Client: The target is thioredoxin from Buchnera aphidicola subsp. Schizaphis graminum.

Target sequence: MNKIIELTDQNFEKEVLEHKSFVLVDFWAEWCNPCKILAPILEEIAQEYFNKIKVGKLNIEKNPNTAPIYSIRGIPALLLFHGREVLATKVGAISKLQLKDFLDENIK

Starting minibinder: SREQLESAFFMLVVRLIAEYRELRRGGIPTEEFIREGVEEMLRKHPELTPAELVELLEDMLPEMDETAAEAVRQFIELLRQQ

In silico complex, binder last:
Amino acid sequence: MNKIIELTDQNFEKEVLEHKSFVLVDFWAEWCNPCKILAPILEEIAQEYFNKIKVGKLNIEKNPNTAPIYSIRGIPALLLFHGREVLATKVGAISKLQLKDFLDENIK
Amino acid sequence: SREQLESAFFMLVVRLIAEYRELRRGGIPTEEFIREGVEEMLRKHPELTPAELVELLEDMLPEMDETAAEAVRQFIELLRQQ
Repeated sequence: MNKIIELTDQNFEKEVLEHKSFVLVDFWAEWCNPCKILAPILEEIAQEYFNKIKVGKLNIEKNPNTAPIYSIRGIPALLLFHGREVLATKVGAISKLQLKDFLDENIK
Repeated sequence: SREQLESAFFMLVVRLIAEYRELRRGGIPTEEFIREGVEEMLRKHPELTPAELVELLEDMLPEMDETAAEAVRQFIELLRQQ
């Protein structure tokens, strides 16, 4: 079973930046209604892209120190990492097809 | 940069919403908190006019749940009086 990782300010370095392959990071908050729309889509993507990407979610209310590093100005924000590099960013809820296109364009 | 300024303001709002929600859950009156929040917004973001702060807050509103929206509407109302 492919599991979405709970990211925190304390584990972000290890789980994302030190990971050798691609990590998709979802920045979210409890009050954010479109974040709730994106959540089940992210679960499906984590299963379909098993062995291709790692998927993590970071709650910006509970973990306030990471989002400013990446100049997050709105949520949900999806950032695709490869090591320490942010390859691509998408802000706002998107469809599953849009998320697949976003990933496929950037993980070749 | 403007993006960095807007990100810093966004995260300030995130923190204020979290604190507002705690006060509301505890049944604590929020009027002073709202005033202090607006004062902090103005103090920490002198590069942005009150009208610009209102615009940033209004952009966030459609995506918020009721409790967060309640706080943000009150911030907007006070900012418009500045």

Nothing here is measured; structures and effects on binding are all computed predictions.

The first replacement is M64→L. This binder loop methionine rests against target W31, and its backbone hydrogen-bonds to target N33. What happens?

Consultant: It is predicted to be neutral, so the parent stays. Leucine keeps both contacts, suggesting that neither requires methionine.

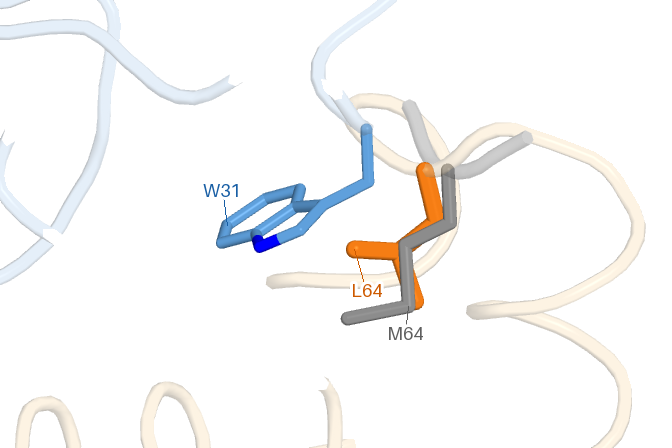
M64→L beside target W31, with the old side chain gray, the new one orange and target residues blue. Throughout, dashed lines are the polar contacts of just the one model drawn; the discussion ignores those that don't recur across predictions.

Client: What about A68→M, where a helix 4 alanine also touches target W31?

Consultant: The calculation disfavors it, and it is dropped. Methionine still meets W31, but binder M64 loses its backbone hydrogen bond to target N33. The extra bulk may displace the neighboring loop.

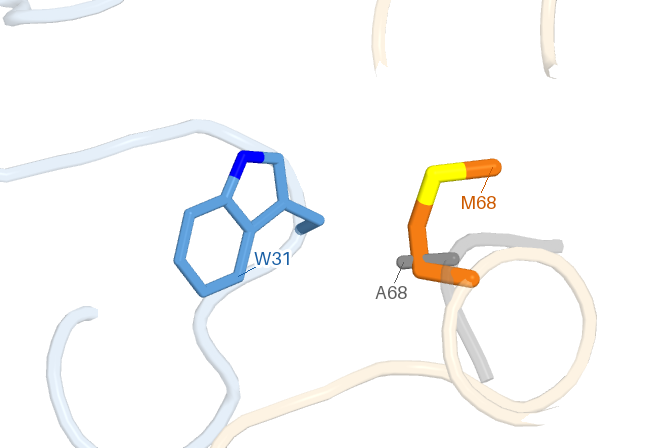
A68→M beside target W31.

Client: Next is E55→R/M64→L/R73→N. Of these binder residues, only M64 steadily touches the target.

Consultant: The set is predicted to be tolerated, without displacing the parent. L64 touches target W31 but lacks the N33 bond, while binder E63 gains a hydrogen bond to the target's I75 backbone. Gains and losses may balance.

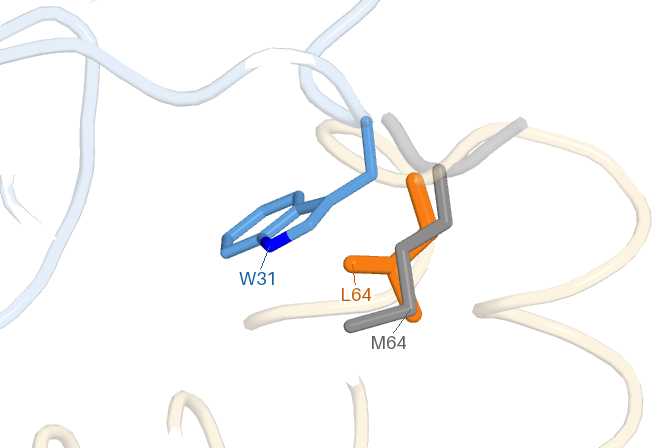
M64→L shown with target W31.

Client: And A18→K, where a helix 1 alanine just grazes target E61?

Consultant: Predicted binding is stronger, and this variant becomes the parent. Lysine also only grazes E61, so contacts don't explain the gain. Longer-range attraction between their opposite charges is one possibility.

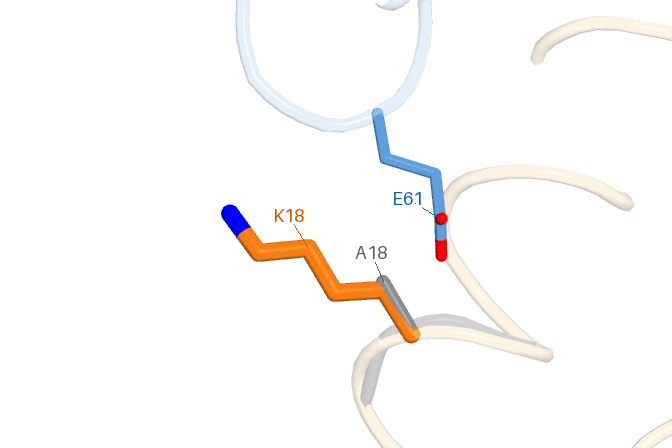
A18→K near target E61.

Client: How about Q4→E/E6→Q/A8→R/I28→R? In helix 1, Q4 brushes target S71 and E6 forms a salt bridge with target R73. The other two lack steady contact.

Consultant: This is predicted to be deleterious and is set aside. Q6 still lies against R73, but a hydrogen bond replaces the salt bridge. Losing that charge pairing is a plausible cause, though the other replacements could contribute.

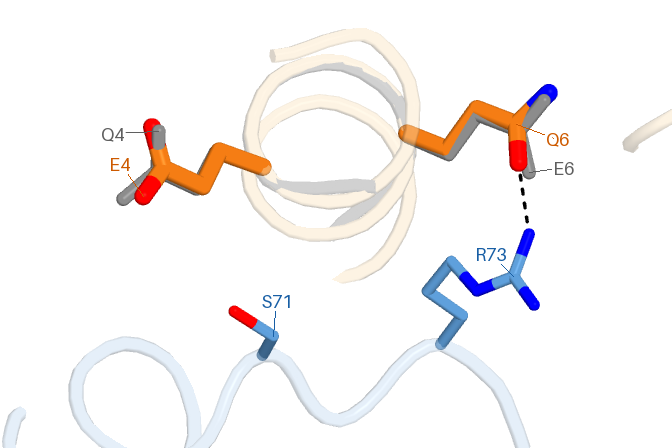
E6→Q/Q4→E with target S71 and R73.

Client: Then R25→A/E63→M/M64→V. Binder R25 has no steady contact, and M64 meets target W31 and N33. E63, in helix 3, touches target P34 and shares a backbone hydrogen bond with N33.

Consultant: The calculation slightly favors it, making it the parent. M63 keeps those contacts and adds target W31 and G74, while V64 keeps only W31. Binder V14 and R21 also reach W31. Methionine probably suits this nonpolar patch better than glutamate, but its contribution isn't isolated.

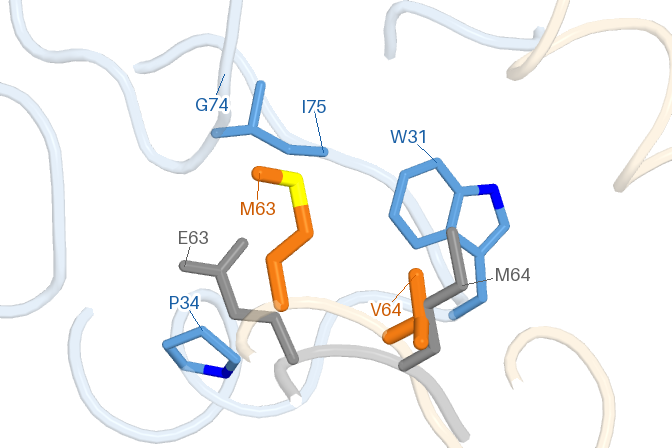
E63→M/M64→V with target W31, P34, G74 and I75.

Client: What of A8→G/V13→T/H45→F/E66→D, all at binder positions without steady target contact?

Consultant: Together they are predicted to be neutral and aren't kept. The new residues don't engage the target either, which may explain it. Binder K18 loses a contact with target E61 at no evident net cost.

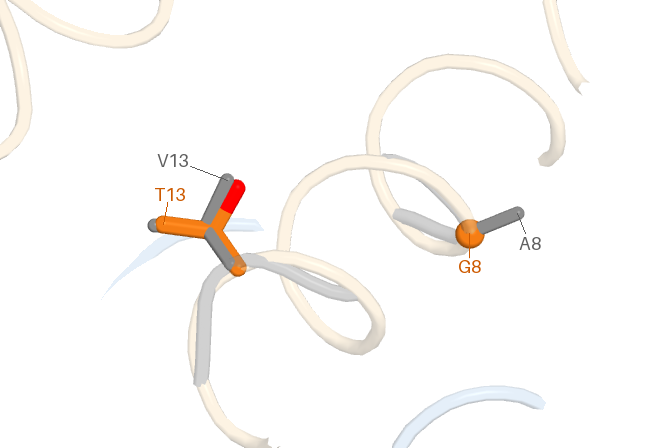
A8→G/V13→T, with no target residue near enough to draw.

Client: Now S7→V/F10→W/V14→T/M63→Y. From helix 1, S7 touches target S71 and hydrogen-bonds to the I72 backbone, F10 lies against target I60 and I72 through I75, and V14 meets target W31, I60 and E61. M63 covers the patch around target P34.

Consultant: This is predicted to be severely damaging, and the parent stays. No reliable bound arrangement emerges, so new contacts can't be described. Valine lacks serine's hydroxyl, threonine adds polarity, and the larger aromatics may not fit, but no single replacement can be blamed.

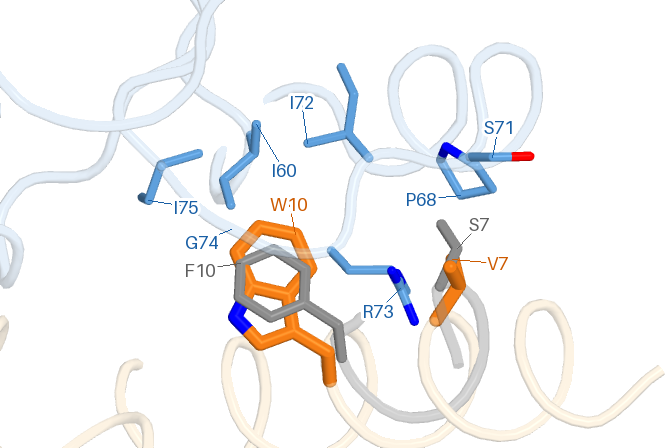
F10→W/S7→V with target I60, P68 and S71 through I75.

Client: How does E3→R/A8→G/K18→S/F33→H fare? E3, early in helix 1, skims target S71 and R73, and K18 rests on target E61. The others have no steady contact.

Consultant: It is predicted to be slightly advantageous and becomes the parent. R3 lies against S71 and R73 and hydrogen-bonds to the S71 backbone, while S18 hydrogen-bonds to E61. These bonds may help, although R3 also brings its positive charge near R73's.

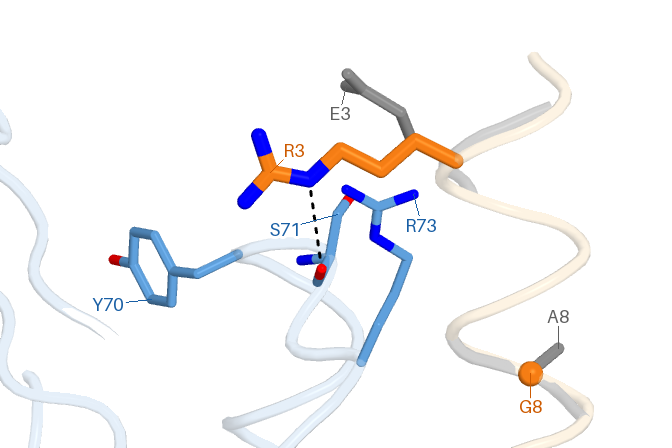
E3→R/A8→G with target Y70, S71 and R73.

Client: Consider E6→Y/S18→K/M63→A/D65→A. E6 pairs with target R73, S18 bonds to target E61, and M63 covers target W31, P34 and G74. Binder loop residue D65 touches W31 and bonds to its backbone.

Consultant: Predicted binding is far weaker, so it is dropped. Y6 touches R73 without a salt bridge, K18 touches E61 without a hydrogen bond, and A63 loses W31 and G74. Both alanines keep their backbone bonds. New salt bridges, from binder R21 to target E61 and binder D59 to target R73, don't rescue it. The losses at 6 and 63 are plausible causes, though neither is isolated.

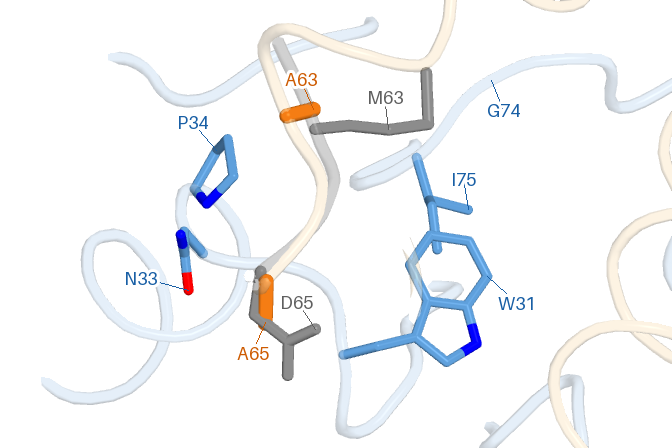
M63→A/D65→A with target W31, N33, P34, G74 and I75.

Client: And R3→E/S18→R/A51→S/V64→M? R3 engages target S71 and R73, S18 target E61, and V64 target W31. A51 has no steady contact.

Consultant: It is slightly disfavored by the calculation and isn't kept. E3 hardly reaches the target, R18 bonds to E61's backbone, and M64 regains the bond to target N33. Binder V14 slips off target W31 and M63 off target G74, which might contribute.

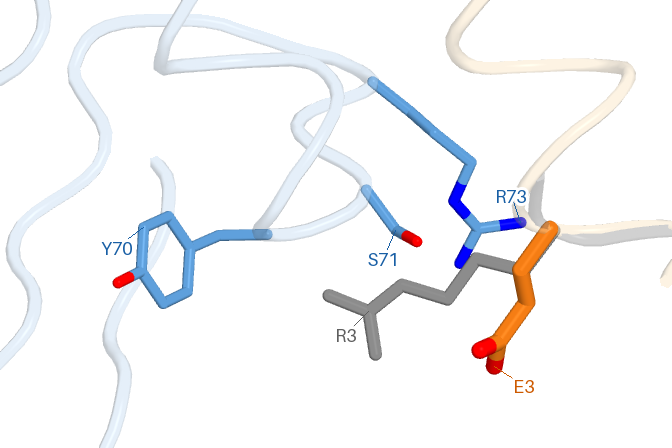
R3→E near target Y70, S71 and R73.

Client: What about R3→E alone, at the arginine contacting target S71 and R73?

Consultant: Predicted binding is essentially unchanged, and the parent stays. Glutamate only skims those residues, so arginine's contacts appear dispensable, perhaps because repulsion from R73 offsets them.

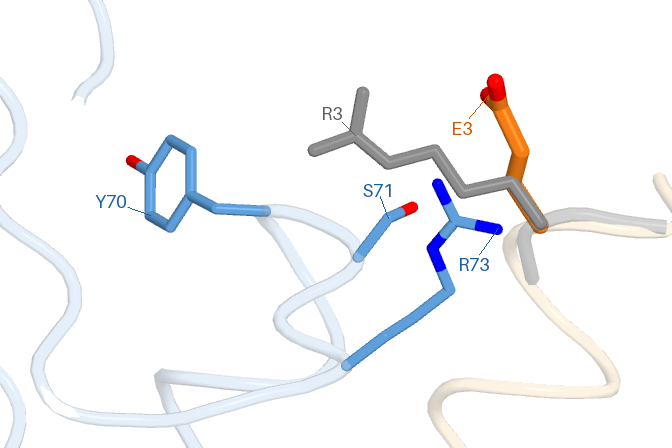
R3→E with target Y70, S71 and R73.

Client: And V64→M alone, at the valine against target W31?

Consultant: It is predicted to be neutral, so valine stays. Methionine keeps W31 and restores the backbone bond to target N33, with no evident benefit. The earlier slight loss thus seems to involve S18→R, A51→S or a combined effect.

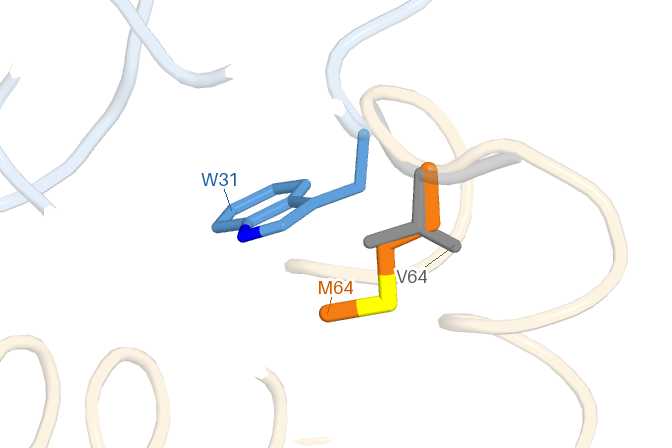
V64→M beside target W31.

Client: What happens with R3→E/L53→K/V64→A? R3 meets target S71 and R73, V64 meets target W31, and L53, in helix 3, lacks steady contact.

Consultant: The set is predicted to be tolerated, but isn't carried forward. E3 and A64 scarcely touch the target, and binder V14 loses W31. Binder M60 gains W31 and M63 gains target I75, possibly compensating.

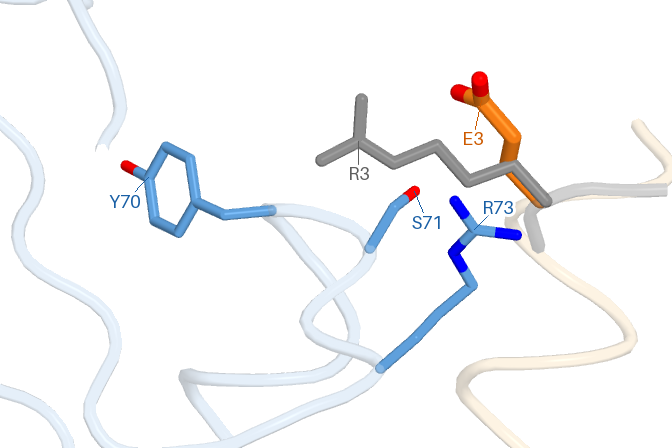
R3→E alongside target Y70, S71 and R73.

Client: Which design is best overall?

Consultant: The one carrying E3→R/A8→G/A18→S/R25→A/F33→H/E63→M/M64→V. Its predicted binding is far stronger than the starting design's, with a confidently modelled interface.

Its sequence: SRRQLESGFFMLVVRLISEYRELRAGGIPTEEHIREGVEEMLRKHPELTPAELVELLEDMLPMVDETAAEAVRQFIELLRQQ

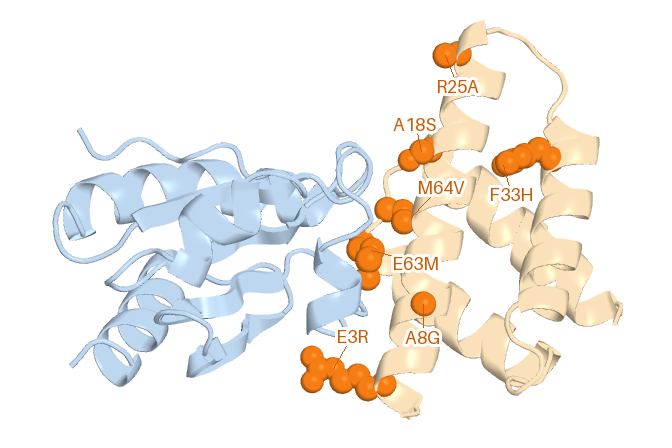
The final complex, with the target pale blue, the binder pale orange and side chains differing from the start as orange spheres.

Client: So what does this target want from a binder?

Consultant: The predictions favor a largely nonpolar helix 1 face, with F10 against target I60 and I72 through I75, M11 against target I60, P64 and P68, and V14 and I17 against target W31. Polar contacts flank it: binder E6 pairs with target R73, S7 bonds to the target's I72 backbone, and serine or lysine at 18 faces target E61.

Around target W31, the favored design has methionine at 63, backbone hydrogen bonds from 63 and 65, and a small residue at 68. Binder positions 3 and 64 accept varied side chains.

The predictions argue against methionine's bulk at 68. On the less certain evidence of combined replacements, they also discourage removing the negative charge at 6, trimming 63 to alanine, or pairing larger aromatics at 10 and 63 with altered polarity at 7 and 14.